# Antibody design against a bacterial RecB-like nuclease

This site asks an antibody to match basic, acidic and hydrophobic groups within a single footprint. It lies on a putative bacterial nuclease of the restriction endonuclease-like (RecB) superfamily, where helices adjoin a glycine-containing loop. All structures and outcomes described here come from computation, not measurement.

Target sequence: MTTLIPAPDGSYVSLLAELKERIRAARLKAAVAVNQELITLYWSIGRDILARQAAEGWGARVIDRLAADLGRDFPEMTGLSPRNLKYIRAFAEAFPNEEIVQQLVAHLPWGHNVKLIEMLKDSEERLWYAR

Starting antibody Fv: VH: EVQLVQSGAEVKKPGSSVKVSCKASGGDFLEAFISWVRQAPGQGLEWMGAILPIFGHANYAQKFQGRVTITADESTSTAYMELSSLRSEDTAVYYCARSEDPETRLEYWGQGTLVTVSS VL: NFMLTQPHSVSESPGKTVTISCTRSSGKIEYFYLQWYQQRPGSAPTTVIYEFDKRASGVPDRFSGSIDSSSNSASLTISGLKTEDEADYYCQSTESVRTRRIFGGGTKLTVL

Predicted complex (target, then binder):
Amino acid sequence: MTTLIPAPDGSYVSLLAELKERIRAARLKAAVAVNQELITLYWSIGRDILARQAAEGWGARVIDRLAADLGRDFPEMTGLSPRNLKYIRAFAEAFPNEEIVQQLVAHLPWGHNVKLIEMLKDSEERLWYAR
Amino acid sequence: EVQLVQSGAEVKKPGSSVKVSCKASGGDFLEAFISWVRQAPGQGLEWMGAILPIFGHANYAQKFQGRVTITADESTSTAYMELSSLRSEDTAVYYCARSEDPETRLEYWGQGTLVTVSS
Amino acid sequence: NFMLTQPHSVSESPGKTVTISCTRSSGKIEYFYLQWYQQRPGSAPTTVIYEFDKRASGVPDRFSGSIDSSSNSASLTISGLKTEDEADYYCQSTESVRTRRIFGGGTKLTVL
């Protein structure tokens, strides 16, 4: 393995700075996109739970079983606990329109998952007023 | 410690409305489920509906759909139940109750509010 | 929509055991949770059993709950009856759609 040459003259330092900033911005954008996908996924799971409860006559013990089964297969996902599945169901029941949910997700400030629920409430109020 | 304190007894005429308050202290109001349950004299318990304050979303028993409105005010940690088009059959004690989960126990109960509907 | 059916009243002597039944009219009872509440005259209800068989805090172990899937029913059993157990008892469960709660009609327990 050869020793690296010194930084060359000219625009090398400015290019390196520009590339670093570009990489940092892209990482932030990707993290934001992952959070938006998780919110959409949780909403879709909530819609499916509501539909299956209506179609199959399932109650909370079936939902708690579902949480346990999902937690076994996806142990890295902390959002699939029994309480969180019921919370996800309540979210999907409160916001039944997919188009509104997608608009809310697109306008969410980037940050804590806990604040996400408060922001969804605020965004519904903004959409209400804009209408 | 969670406590639920309700507004005082009311006497109402048929056709009017009543709004009962339920002030919560202790616990996390936004993430609790607040139910309303009534009991007519000598009768059993009847669930009317519930709200999850963080979403501002209420579910109602089918019998009361269209006559009951359940709301929550985050700034005062207070839930409200408003029942309209009152009839003599609506004479009852009205309770608020808190649960952690919509399907499990109603763990904390208010003291009850007697609403009397009479001519 | 479903109903929870309880006997209107039950009675038994102090020191004996009583069982109060709660039968669900539709939907498999084991798919839902079920609670038992105690109510004394002039008071709000209090939880005695939740999620079929769990005792609430401060409830004596002579109170127990059980489920019978074959009869689509749950039971509250009180052993070593005391006069202080005289109260109204309600079972409560939920329906699938919109998670609505439904109470049984209530059972008046008399301790003679």

Binder residues carry H: for the heavy chain or L: for the light chain, and target residues have no prefix. Numbering is sequential along each chain. Each variant is made from the best design so far and compared with it.

## The heavy-chain loops and the helical face

H:N59L replaces a CDR-H2 asparagine that hydrogen-bonds to E93. Predicted affinity is lower, and the swap is dropped. The variant cannot be placed reliably on the target. Leucine is similar in size but has no amide, so the missing hydrogen bond is a plausible cause.

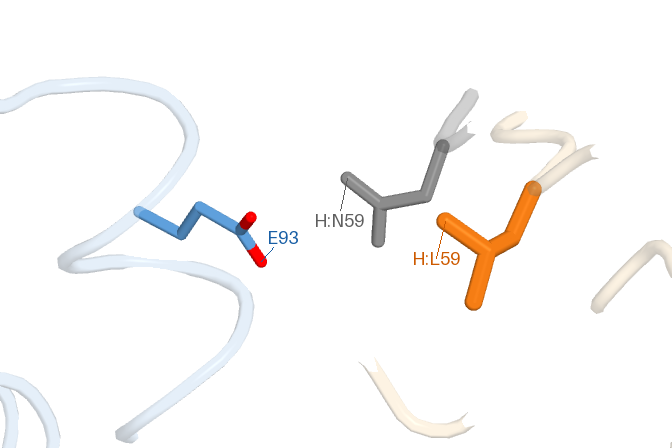
H:N59L is shown beside E93, with the old side chain gray, the new one orange and the target blue. Throughout, dashed lines are the polar contacts of just the one model drawn; some don't hold up in repeat predictions, and the text doesn't count them.

H:F33W enlarges a CDR-H1 ring that has no consistent contact with the target. The swap is predicted to be helpful and is carried forward. Tryptophan rests against Y87, probably because its larger ring spans a gap that phenylalanine leaves open.

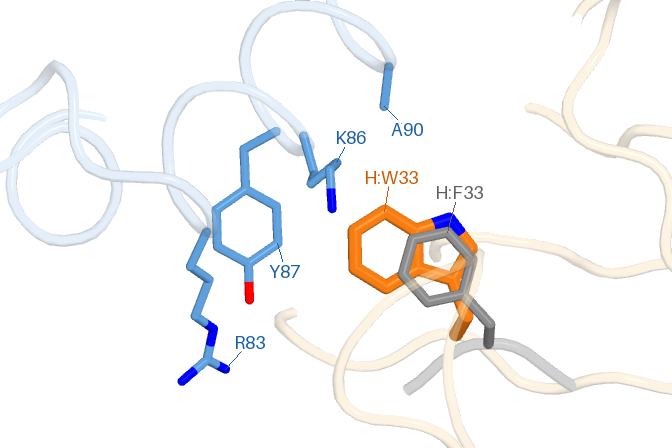
H:F33W is shown with R83, K86, Y87 and A90.

In CDR-H3, H:E103I replaces a glutamate that lies against A60 and forms salt bridges with K86 and R89. Predicted affinity is far lower, so glutamate stays. No dependable pose emerges, but a hydrocarbon side chain would presumably leave those basic groups without an important partner.

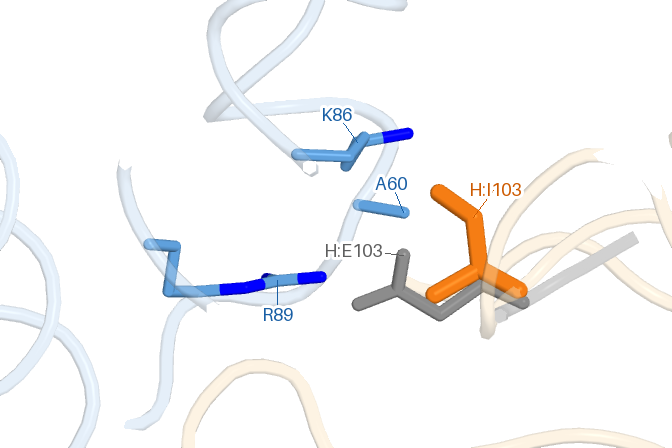
H:E103I is overlaid on the earlier pose near A60, K86 and R89.

H:I54L moves the branch point of a CDR-H2 side chain that touches K115 and M119. With higher predicted affinity, this becomes the best design so far. Leucine contacts I117 and K121 instead, and L:R98 gains a salt bridge with E93. Since the two residues are isomers, shape is the likely explanation.

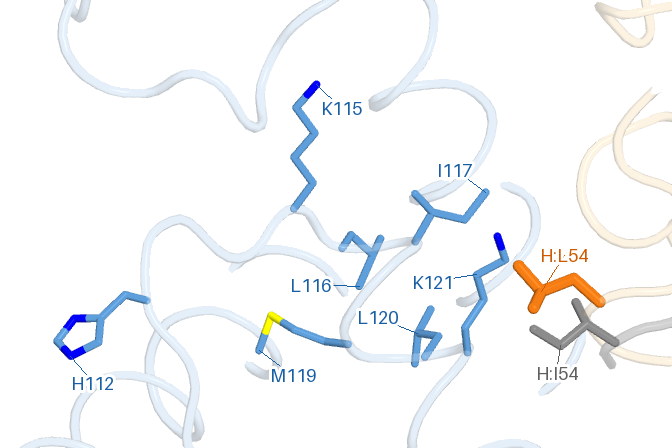
H:I54L is shown with K115, I117, M119 and K121.

## The target loop and the CDR-H2 rim

H:L54H + L:Y31V changes that leucine, beside I117 and K121, together with a CDR-L1 tyrosine. The tyrosine nestles against W58 and V62 while its backbone hydrogen-bonds to the backbone of G59, A60 and R61. The pair is predicted to be very harmful and is discarded. The variant's placement is uncertain. Histidine adds polarity and valine removes an aromatic surface, and either could be responsible.

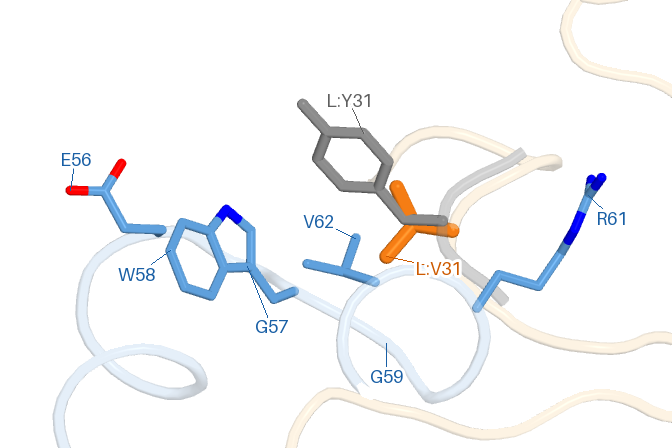
L:Y31V is overlaid on the earlier pose near W58, G59, R61 and V62.

L:Y33I + L:S96Y alters two light-chain loops. L:Y33 touches A60, R61 and D64 and hydrogen-bonds to D64, while L:S96 sits against Q53 and G57 and hydrogen-bonds to the backbone of G57 and W58. Predicted affinity is much lower, and neither swap is kept. Without a trustworthy pose, the cause is conjectural: isoleucine has no hydroxyl for D64, and tyrosine may crowd the target loop.

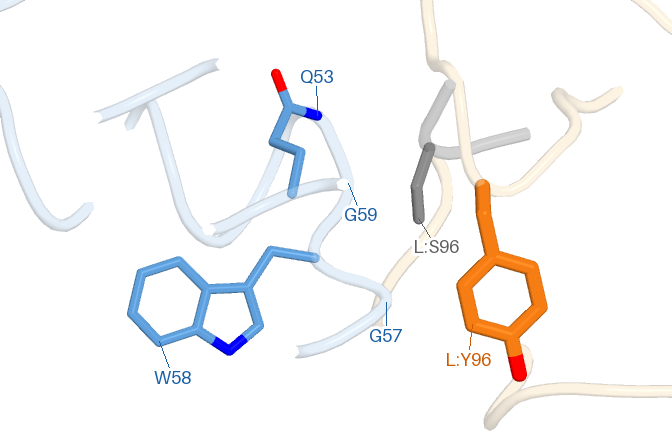
L:S96Y is overlaid on the earlier pose near Q53, G57, W58 and G59.

H:G56D adds an acidic side chain where a CDR-H2 glycine grazes W128. This variant is set aside because its predicted affinity is lower. Aspartate finds no lasting partner, H:L54 trades I117 for M119, and H:F55 picks up L116. H:E103 loses its salt bridge with K86 and L:S96 its hydrogen bond to G57, suggesting an indirect cost across the interface.

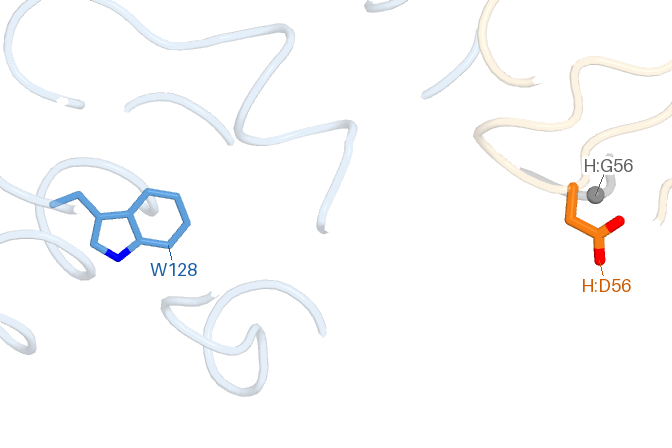
H:G56D is shown beside W128.

## CDR-L3 and the flanking contacts

L:S96I + L:T99E replaces the serine bonded to the G57 and W58 backbone, along with a threonine that just reaches R89. Together they are predicted to be strongly harmful, and both are dropped. Isoleucine still touches Q53 and G57 but lacks the hydrogen bonds, the new glutamate lies near E93, and H:L54 loses I117. Both the missing hydroxyl and charge repulsion may contribute.

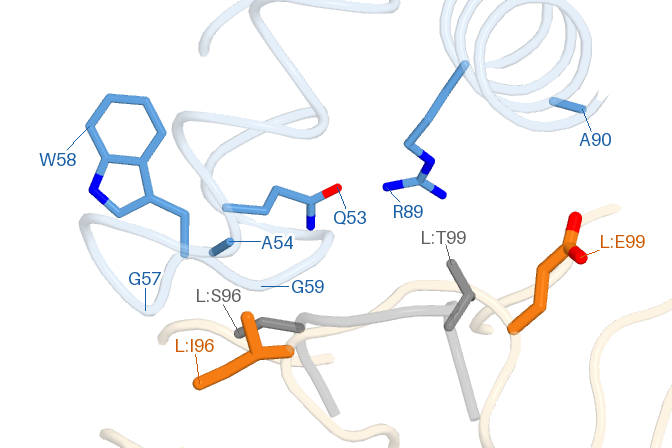
L:S96I + L:T99E is shown with Q53, G57, W58 and R89.

H:E31L + L:S96G removes the same serine's side chain and changes a CDR-H1 glutamate. That glutamate forms salt bridges with R83 and K121, touches I117 and makes a backbone hydrogen bond to Y87. Predicted affinity is lower, leaving the best design so far unchanged. Leucine keeps the bond to Y87 and leans on that residue, glycine makes a backbone hydrogen bond to Q53, and H:N59 loses its bond to E93. The new contacts apparently fail to repay the lost polar ones.

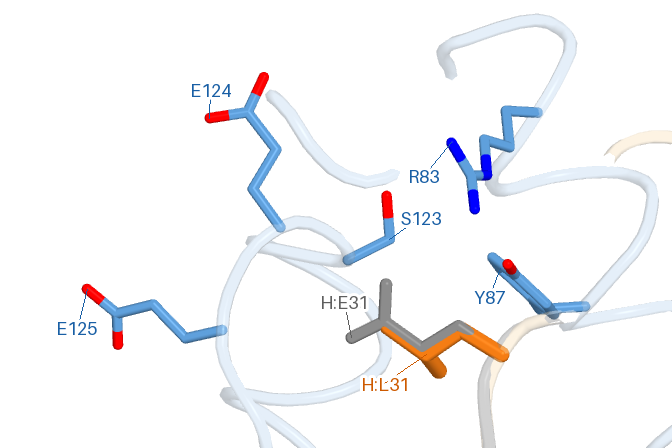
H:E31L is shown near R83 and Y87, with the old binder overlaid on the new pose.

H:G56D + L:F52A combines the glycine swap near W128 with removal of a CDR-L2 ring that lies against R61. The combination is predicted to be helpful, and both swaps are carried forward. Aspartate again has no stable contact, and alanine only brushes R61. H:E100 and H:D101 gain packing against R83 and K86 respectively, while hydrogen bonds from L:E30 to R61 and from L:S96 to G57 and W58 disappear. Because H:G56D alone is predicted to harm the same parent, the benefit points to L:F52A, at least in this pairing. The contacts do not clearly explain it.

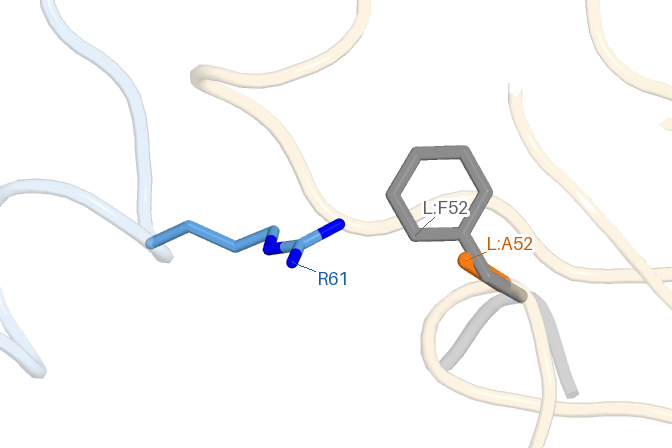
L:F52A is shown beside R61.

## Around W58, Y87 and K86

L:Y31F + L:S96G takes the hydroxyl from the tyrosine against W58 and V62. It also truncates the serine, which now touches Q53 and G57 and makes a backbone hydrogen bond to Q53. The variant has far lower predicted affinity and is not retained. Phenylalanine keeps V62 and the backbone bonds to A60 and R61, but loses W58 and the bond to G59. Glycine scarcely reaches Q53 and W58, and H:E103 loses its K86 salt bridge. A looser hold on the target loop is plausible, though neither swap can be singled out.

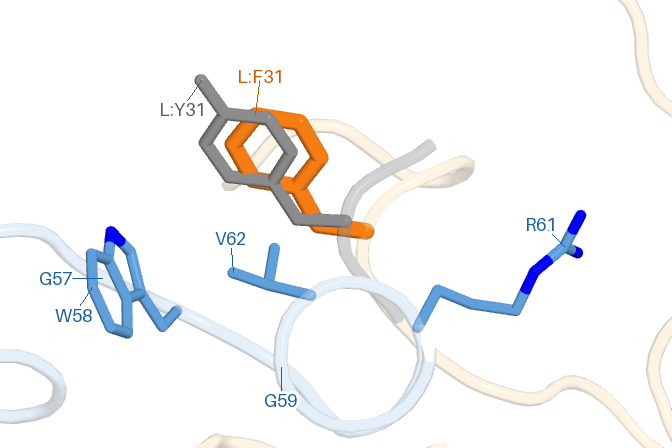
L:Y31F is shown with W58, G59, R61 and V62.

H:E31W + L:T99Q enlarges the glutamate, whose only steady contact is now its backbone bond to Y87, and the threonine at the edge of R89. Predicted affinity is higher, making this the best design so far. Tryptophan keeps the backbone bond and adds packing against Y87, while glutamine settles against R89. L:S96 regains its bonds to G57 and W58 and L:R98 packs against E93, although H:E100 loses its packing with R83. Greater reach at either position may account for the gain.

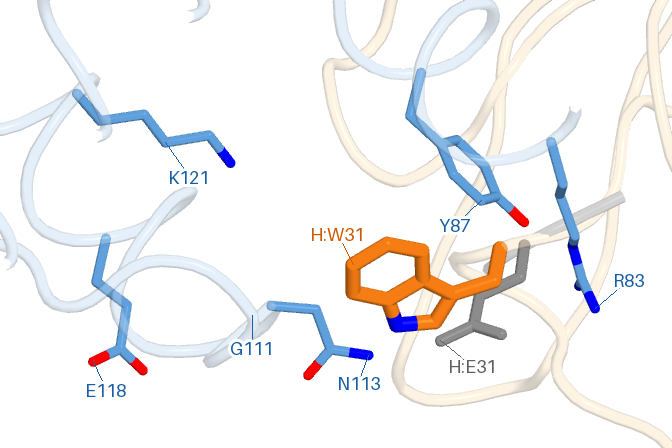
H:E31W is shown with R83, Y87, E118 and K121.

L:Y31A removes the ring that lies against W58 and V62. The swap is predicted to be harmful, so tyrosine remains. Alanine preserves the backbone bonds to A60 and R61 but loses the packing and the bond to G59. L:F32 also loses W58 and L:Y33 its hydrogen bond to K86, while L:S96 gains one to the Q53 backbone. The ring probably both covers hydrophobic surface and positions its neighbours.

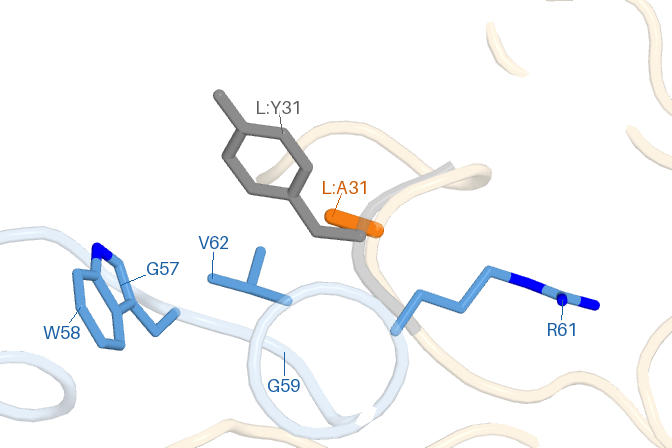
L:Y31A is shown with W58, G59, R61 and V62.

H:D101N + L:E51G neutralizes two acids: the aspartate packs and forms a salt bridge with K86, and the glutamate makes a backbone hydrogen bond to R61. Lower predicted affinity rules the pair out. Asparagine still touches K86 without the salt bridge, and glycine only skims R61. H:E100 regains packing with R83, while L:R98 loses its packing with E93. Less negative charge beside this basic surface is a likely cause.

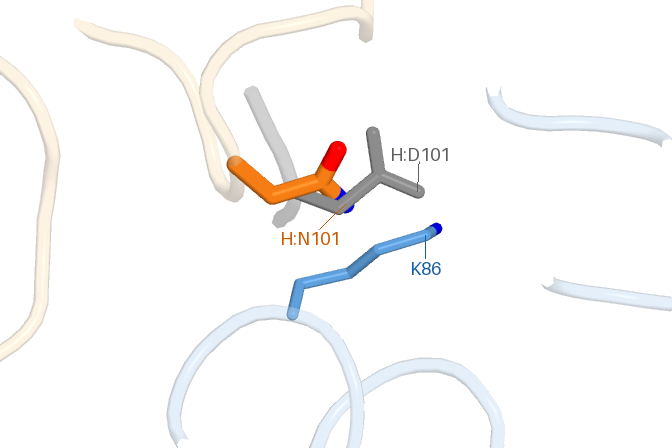
H:D101N is shown beside K86.

## The whole interface

The best design overall carries H:E31W + H:F33W + H:I54L + H:G56D + L:F52A + L:T99Q. Its predicted affinity is far higher than that of the starting design, and its interface is modelled with confidence.

Final sequence: VH: EVQLVQSGAEVKKPGSSVKVSCKASGGDFLWAWISWVRQAPGQGLEWMGAILPLFDHANYAQKFQGRVTITADESTSTAYMELSSLRSEDTAVYYCARSEDPETRLEYWGQGTLVTVSS VL: NFMLTQPHSVSESPGKTVTISCTRSSGKIEYFYLQWYQQRPGSAPTTVIYEADKRASGVPDRFSGSIDSSSNSASLTISGLKTEDEADYYCQSTESVRQRRIFGGGTKLTVL

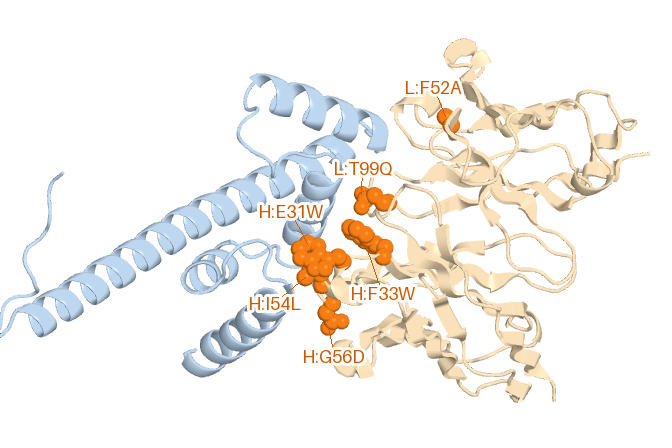
The final complex is shown with the target pale blue, the binder pale orange and the side chains that differ from the start as orange spheres.

On the helical face, the predictions favor large aromatics around Y87, clearly at H:33 and possibly at H:31. Leucine is preferred to isoleucine at H:54. H:F55 covers A90, F91 and F95, though no variant tests it. The favored designs keep acids at H:100, H:101 and H:103 facing R83, K86 and R89, and meet E93 with the amide of H:N59 and the positive charge of L:R98.

Around the target loop, they favor tyrosines at L:31 and L:33 and a small hydroxyl side chain at L:96, with a small residue at L:52 and a neutral polar one at L:99. Much of this light-chain evidence comes from paired swaps. The predictions argue against hydrophobic replacements at H:59 or H:103, loss of the L:31 ring, bulky residues or glycine at L:96, and an acid beside E93.